# Side-chain changes in a minibinder against a GCN5-related N-acetyltransferase

## The starting design

The starting design was a 66-residue minibinder of three helices and a C-terminal tail, set against a GCN5-related N-acetyltransferase from Actinomycetes. All structures and binding outcomes described here were computed, and none was measured.

Target: MTEVSLSDGVIILTPFHRCDAAAHLAGEDADMERWLSGGPGSPERLAAYFQHVQRQWTIAGPLRHFGIHLEAPEPILVGTIDVQFEQPELTEGQANIAYGLYPRWRGRGLVSRAVELVCSYAAAEGANEAIIRTATDNPRSAAVARRCGFEYTGRHPDSDGKPHDWFSRGLRP

Starting binder: SEDELLFLFFAILDAGVSSRDLMRSLKERYRRAAAAGSPEAAEYRYIIRAFSRFFREFYGYGDALR

The two are predicted to dock like this:
Amino acid sequence: MTEVSLSDGVIILTPFHRCDAAAHLAGEDADMERWLSGGPGSPERLAAYFQHVQRQWTIAGPLRHFGIHLEAPEPILVGTIDVQFEQPELTEGQANIAYGLYPRWRGRGLVSRAVELVCSYAAAEGANEAIIRTATDNPRSAAVARRCGFEYTGRHPDSDGKPHDWFSRGLRP
Amino acid sequence: SEDELLFLFFAILDAGVSSRDLMRSLKERYRRAAAAGSPEAAEYRYIIRAFSRFFREFYGYGDALR
């Protein structure tokens, strides 16, 4: 019954929801960075994704997608972060973490805070290892991974042959 | 259409089908069709490529300023 809420006193993570859509779009340039920002997707694709996210939370599925909010008198959506306990490229016990901040909120350490909260959450959910994968030309995301205690483990092609750098962190309950 | 494949992709995952089982099953179907010289091989290949893109697009990567 109680909705998941993760907080460190500065940010609060709550399930990403359709009612976040307006704030997500107002975060600007979201479509330049993520599909949810109105990039190549249609209104139908966006609606289907929110329904999928809601269903995944309901069934305790492998995808858990959070909105990242600043804890303030009026909480402000600053980005999103998700964890996936299953993907074709992962082995059992691995959890992939994906994230993004809207441009105005970058450079303040907020995503590192969110990653720490999600790592604790993933460990509590039974994962043994967190994975961050980054484009090879994205040094800021690599820096986030290193700052959060992830180690570089190699460069691997995705399903289309594009190389990505993999970072890994062991998780302890 | 690709939109229809996306809706199917979400529906399969929401039914609790493991992503590994889904992709393994598709690849097995592709292998059998290809070995038989069946035109269905091209359809499975298309679906496999579409679903792989959906995992990248919707189960994405860490993001940061460039």
């Amino acid at each position: 019954m109680t909705e998941v809420s993760l907080s460190d006193g500065v940010i609060i993570l709550t399930p990403f929801h359709r009612c976040d859509a307006a704030a997500h779009l107002a975060g600007e340039d979201a479509d330049m960075e993520r599909w949810l920002s109105g990039g190549p997707g249609s209104p139908e694709r966006l609606a289907a994704y929110f329904q999928h996210v809601q269903r995944q939370w309901t069934i305790a599925g492998p995808l858990r997608h959070f909105g990242i909010h600043l804890e303030a008198p009026e909480p402000i959506l600053v980005g999103t972060i998700d964890v996936q306990f299953e993907q074709p490229e992962l082995t059992e016990g691995q959890a992939n973490i994906a994230y993004g901040l809207y441009p105005r909120w970058r450079g303040r350490g907020l995503v590192s805070r969110a990653v720490e909260l999600v790592c604790s959450y993933a460990a509590a959910e039974g994962a043994n290892e967190a994975i961050i994968r980054t484009a090879t030309d994205n040094p800021r995301s690599a820096a986030v991974a290193r700052r959060c205690g992830f180690e570089y483990t190699g460069r691997h092609p995705d399903s289309d042959g594009k190389p990505h750098d993999w970072f890994s962190r062991g998780l302890r309950p | 259409s690709e939109d229809e494949l996306l809706f199917l992709f979400f529906a399969i995952l929401d039914a609790g089908v493991s992503s590994r089982d889904l992709m393994r099953s598709l690849k097995e179907r592709y292998r059998r069709a290809a070995a038989a010289g069946s035109p269905e091989a091209a359809e499975y290949r298309y679906i496999i490529r579409a679903f792989s893109r959906f995992f990248r697009e919707f189960y994405g990567y860490g993001d940061a300023l460039r």

In binder helix 1, Asp3 paired with target Arg45, Phe7 and Phe10 covered the helical surface around target Ala48, and Leu13 and Asp14 met target His52. Binder Ser18, Ser19, Arg20, Met23 and Phe55 lined the target loop from Glu86 to Leu90. From helix 3, Arg56 formed salt bridges with target Asp158 and Asp160, while the tail made backbone hydrogen bonds to the target's strands.

## Round 1: Arg20Gln + Arg56Val

This pair underperformed the starting design in silico. Gln20, in helix 2, kept the hydrogen bond to the backbone of target Leu90 and added one to Gln87. Val56, short and uncharged, lost both salt bridges, which may have outweighed that gain.

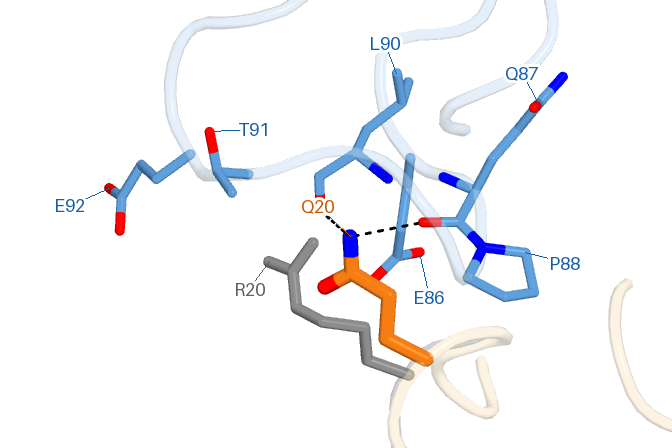
Arg20Gln near target Gln87 and Leu90, with the old side chain gray, the new one orange and target residues blue. Here and below, any dashes link polar atoms that lie close in one sampled model; the text goes by what most predictions agree on, which may be fewer bonds.

## Round 2: Asp3Thr + Leu13Ala

The modelled interaction got weaker with these helix 1 mutations. Thr3 offered target Arg45 a hydrogen bond in place of a salt bridge, and Ala13 scarcely reached target His52. Either lost charge pairing or lost packing could have been responsible.

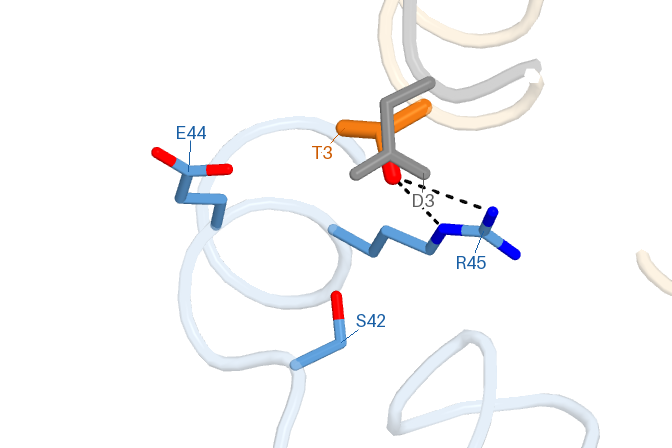
Asp3Thr beside target Glu44 and Arg45.

## Round 3: Phe55Glu + Glu57Arg + Tyr59Asn + Gly60Leu

This variant was expected to be a much weaker binder. Where helix 3 joins the tail, Asn59 made hydrogen bonds but gave up the ring's packing against target Leu63 and Gln84. Leu60 lost glycine's backbone bond to target Asn96. The binder shifted, and its Ser18 and Ser19 released target Glu86.

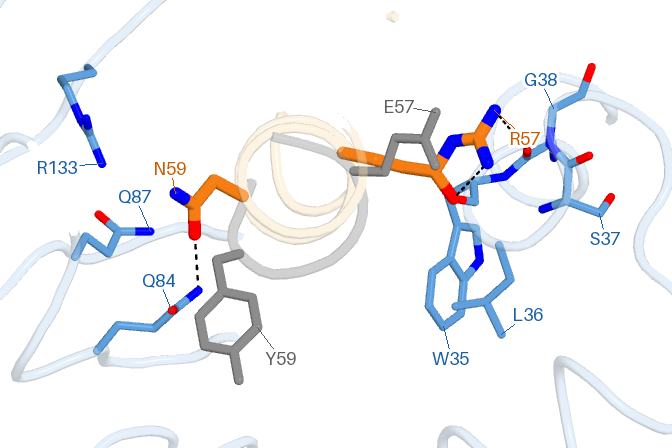
Tyr59Asn and Glu57Arg with target Trp35, Gln84 and Gln87.

## Round 4: Asp14Glu + Glu57Leu + Phe58Leu + Gly60Met

These mutations underperformed heavily in silico. The binder could not be placed reliably, so its new contacts are unknown. Previously, Asp14 had bonded to target His52 and Gln56, Phe58 had rested on target Tyr49, and Gly60 had bonded to target Asn96.

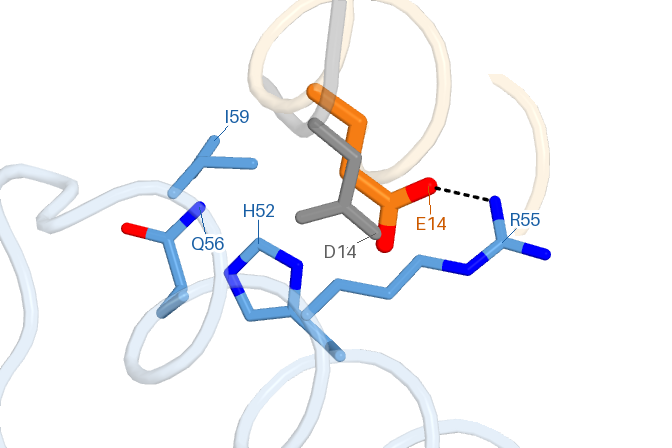
The Asp14Glu site with target His52, Arg55 and Gln56.

## Round 5: Met23Leu + Arg56Lys + Tyr61Ala + Ala64Asn

Predicted binding was essentially unchanged, and the starting design remained the current lead. Leu23 still touched target Pro88, and Lys56 preserved both salt bridges. In the tail, Ala61 lost the packing against target Arg133 and His164, perhaps offset by Asn64 settling on target Tyr99.

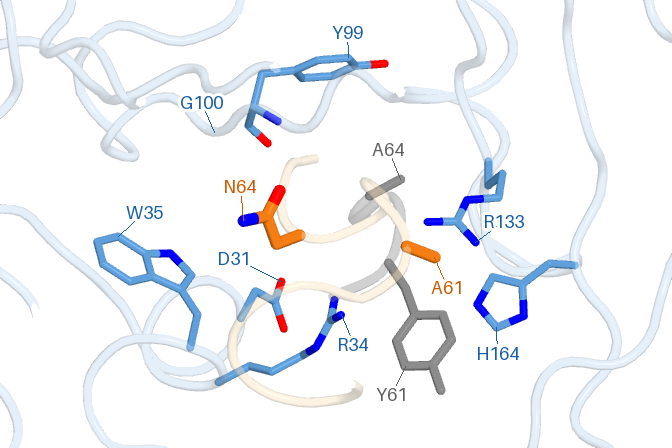
Ala64Asn and Tyr61Ala near target Tyr99 and Arg133, with the old binder laid onto the new pose.

## Round 6: Phe10Gln + Asp14Glu

With this helix 1 pair, the modelled interaction got far weaker. No dependable placement emerged. Phe10 had spanned target Ala48, Tyr49 and His52, a patch that polar glutamine probably covers poorly, although Asp14Glu may have shared the blame.

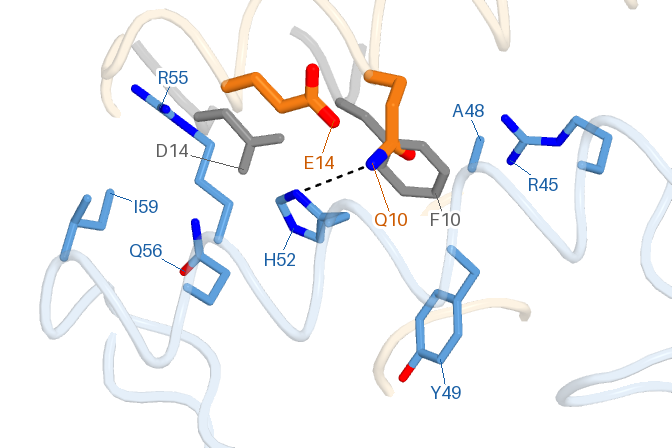
The Asp14Glu and Phe10Gln sites with target Ala48, Tyr49 and His52.

## Round 7: Arg20Gln + Leu65Asn

The variant roughly matched the current lead in silico and was not kept. Gln20 again bonded to the backbone of target Gln87 and Leu90, while tail residue 65 moved from target Arg106 to Arg140. This points to Arg56Val as the likelier liability in round 1.

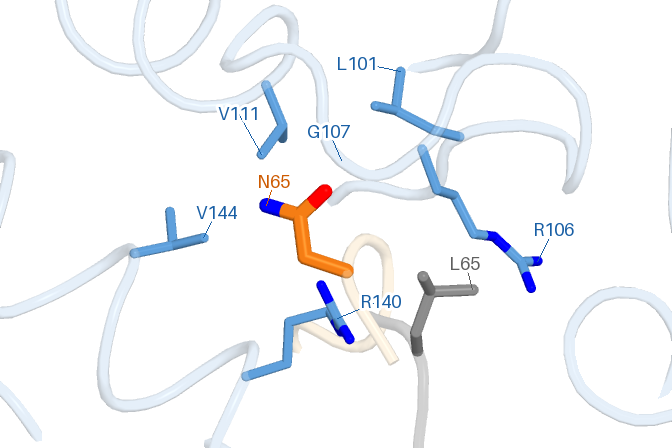
Leu65Asn with target Arg106 and Arg140.

## Round 8: Glu57Lys + Leu65Phe

The modelled interaction held steady, and the current lead stayed. Binder residue 57 only grazed target Trp35 with either charge, and Phe65 lay against target Arg140 instead of Arg106. Position 65 thus seemed to tolerate both polar and aromatic side chains.

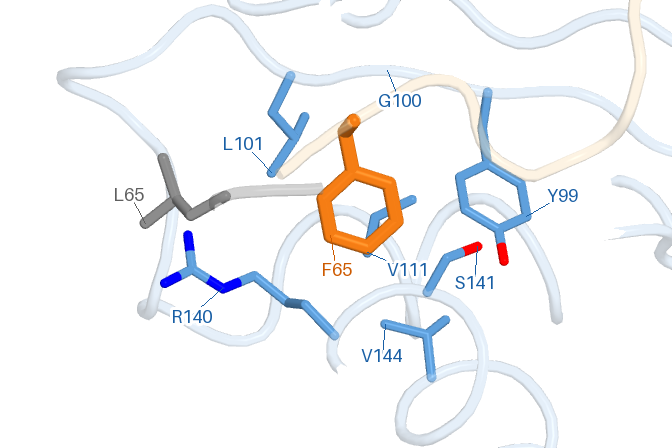
Leu65Phe near target Arg140 and Val144, with the old binder superposed on the new pose.

## Round 9: Leu13Arg + Ser18Ala + Arg56Tyr + Phe58Tyr

A weaker binder was expected from this combination. Arg13 added hydrogen bonds to target Gln84 and Glu86, and Tyr58 stayed on target Tyr49. However, Ala18 lacked the hydroxyl that had bonded to Glu86, Tyr56 traded the salt bridges for hydrogen bonds to target Glu89 and Arg133, and the binder moved.

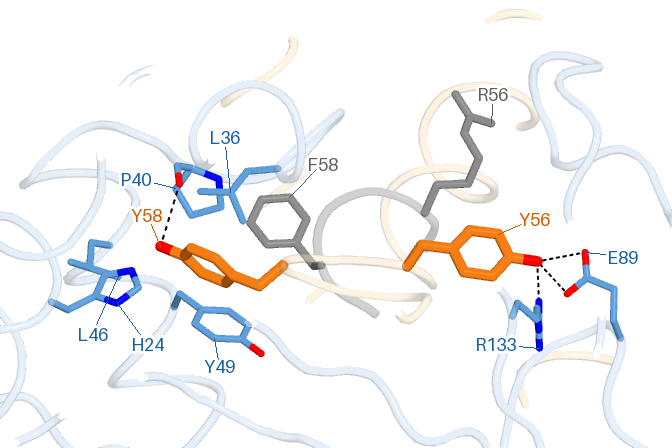
Phe58Tyr and Arg56Tyr with target Tyr49, Glu89 and Arg133.

## Round 10: Phe58Tyr + Tyr59Trp

This pair outperformed the starting design in silico and became the current lead. At the end of helix 3, Tyr58 extended its packing from target Tyr49 to Leu36, Ser37 and Gly38, and bonded to the Ser37 backbone. Trp59 retained target Leu63 and Gln84 while also lying against Tyr49 and His52. Larger rings with hydrogen-bonding groups plausibly filled this partly polar surface better, though their contributions were not separated.

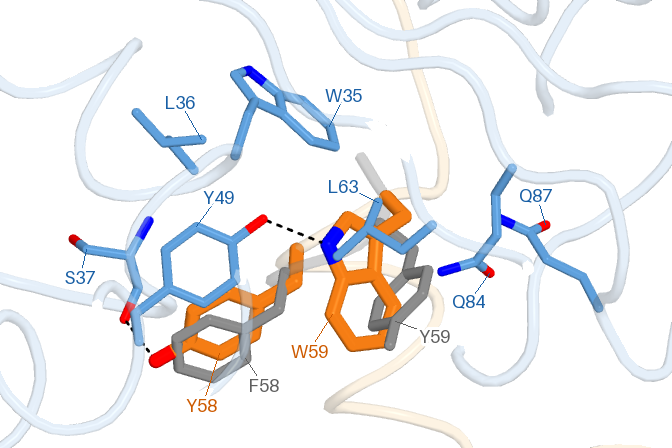
Tyr59Trp and Phe58Tyr among target Leu36, Ser37, Tyr49 and Leu63.

## Round 11: Arg31Glu + Ala64Phe

Expected binding stayed about level, so neither mutation was retained. Residue 31, in helix 2, had no lasting target contact in either form. Phe64 packed against target Met32, Trp35 and Arg106, which alanine had only brushed, without evident net benefit.

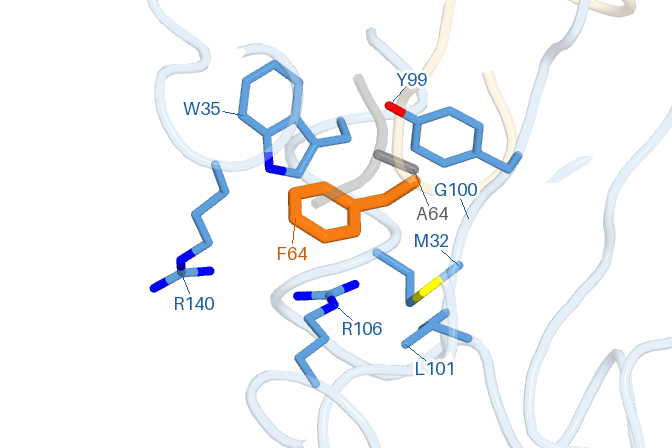
Ala64Phe beside target Met32, Trp35 and Arg106.

## Round 12: Leu6Val

The modelled interaction got stronger, and Val6 was carried forward. The shorter helix 1 side chain largely withdrew from target Arg45, so local contacts do not explain the gain. Elsewhere, binder Ser19 and Arg20 gained contacts with target Pro88 and Glu86, while the tail lost some with target Arg133.

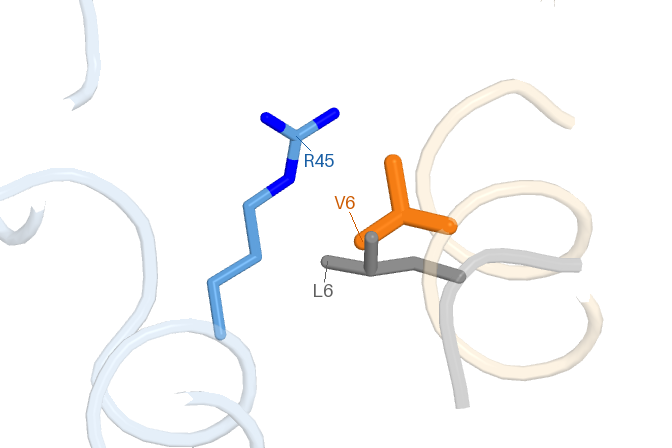
Leu6Val beside target Arg45.

## Round 13: Arg56Lys + Glu57Arg + Gly60Ser + Tyr61Asn

This set underperformed the current lead by a wide margin in silico. Lys56 kept the salt bridges, but Arg57 brought a positive charge near target Arg45. Asn61 lost tyrosine's packing against target Thr134, Ala135 and His164 and its backbone bond to Tyr99, and the pose changed. Repulsion and a loosened tail may both have contributed.

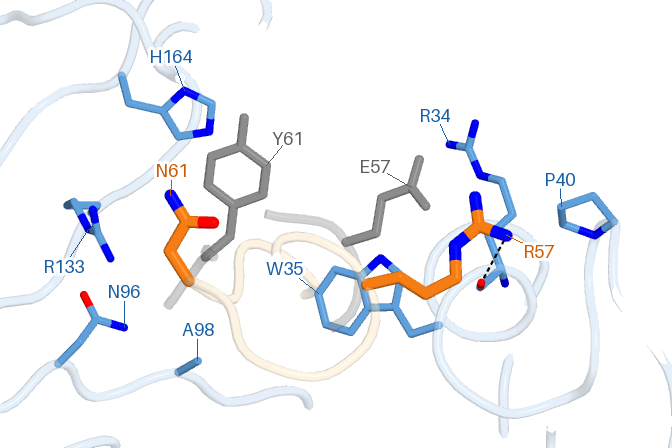
Tyr61Asn and Glu57Arg with target Trp35, Arg133 and His164.

## Round 14: Asp14Glu + Ser52Gly

The result was expected to be a weaker binder. The longer Glu14 gained a salt bridge with target Arg55 but stopped packing against His52. In helix 3, Gly52 lost serine's hydrogen bonds to the backbone of target Ser159 and Asp160, and may also have destabilized the helix.

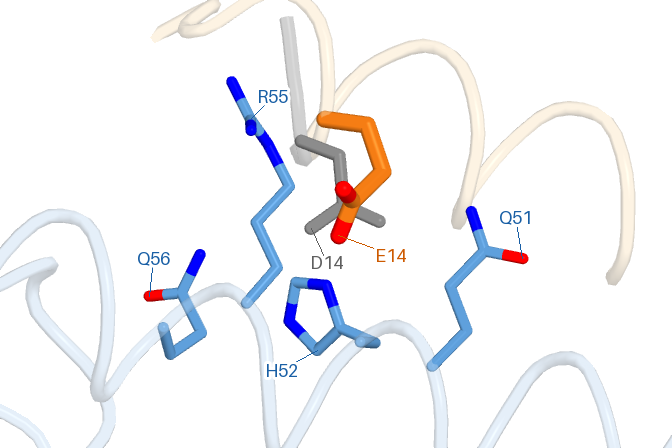
Asp14Glu beside target His52 and Arg55.

## Round 15: Glu28Asp + Phe55Leu + Arg56Ile + Tyr61Gln

Together these outperformed the current lead in silico, and all four were adopted. Ile56 gave up the salt bridges and packed against target Asp158, while Gln61 left target Tyr99 and His164 to hydrogen-bond with Ser159. Leu55 stayed on target Pro88, and Asp28, in helix 2, made no stable contact. The binder repositioned, its Ser19 and Arg20 gaining bonds to target Glu86 and Gln87. The new arrangement apparently compensated for the missing charge, but no single mutation can be credited.

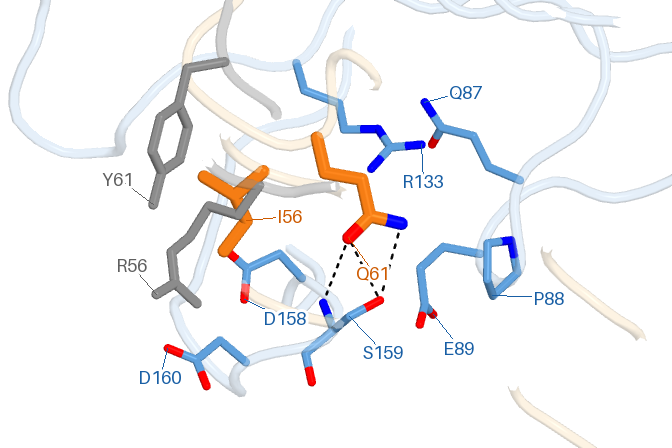
Tyr61Gln and Arg56Ile near target Asp158 and Ser159, with the old binder laid onto the new pose.

## Round 16: Asp21Ala

The modelled interaction weakened, so Asp21 was kept. Neither side chain held a persistent target contact, leaving the loss unexplained by the interface. Aspartate might help stabilize the beginning of helix 2.

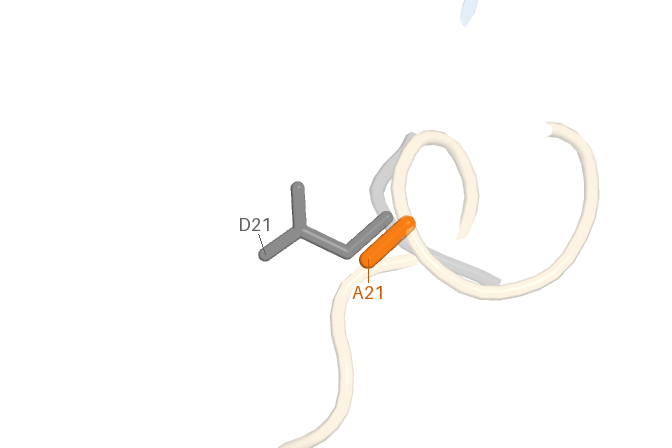
Asp21Ala, with no target residue near enough to be drawn.

## Round 17: Ala50Val + Ala64Ser

This pair performed on a par with the current lead in silico and was set aside. Residue 50, in helix 3, still made no consistent contact. Ser64 kept the backbone pairing with target Tyr99 and Arg133 and added bonds to the Ile97 and Arg133 backbones, perhaps only repaying the cost of burying a hydroxyl.

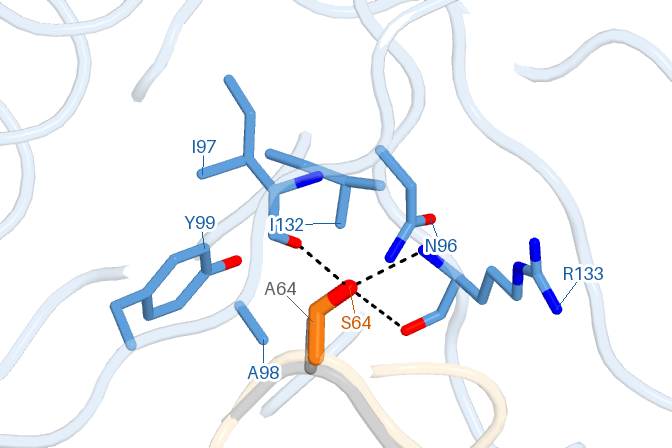
Ala64Ser among target Ile97, Tyr99 and Arg133.

## The resulting design

The best design came from round 15 and carried Leu6Val + Glu28Asp + Phe55Leu + Arg56Ile + Phe58Tyr + Tyr59Trp + Tyr61Gln. It was expected to be a much stronger binder than the starting design, and its interface was predicted with confidence.

Final binder: SEDELVFLFFAILDAGVSSRDLMRSLKDRYRRAAAAGSPEAAEYRYIIRAFSRFLIEYWGQGDALR

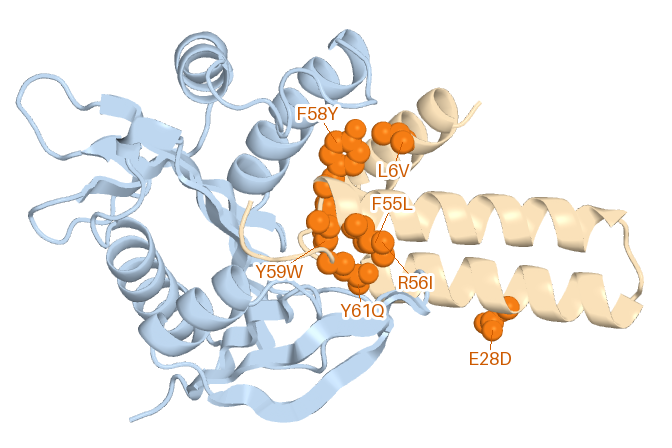
The final complex, with the target pale blue, the binder pale orange and side chains that differ from the start as orange spheres.

## What the target wants from a binder

The predictions favor aromatic side chains at binder positions 10, 58 and 59, around target Tyr49, His52 and Leu63, with Tyr58 and Trp59 preferred as a pair. In helix 1, they favor aspartate at 3 facing target Arg45, valine over leucine at 6, and Leu13 and Asp14 against target His52.

The target's Glu86 to Leu90 loop suited hydrogen-bonding residues at binder positions 18 to 20, with hydrophobic residues at 23 and 55 covering target Pro88. Near target Asp158 to Asp160, the models favored Ser52 with either a positive charge at 56 or, better, the combination containing Ile56 and Gln61. The final tail paired its backbone with target Tyr99 and Arg133, and its Arg66 formed a salt bridge with target Asp82, while positions 64 and 65 tolerated varied side chains.

The predictions argue against Asp21Ala and, less certainly because they came only in combinations, against polar non-aromatic residues at 10 or 59, glutamate at 14, arginine at 57 and replacement of Gly60.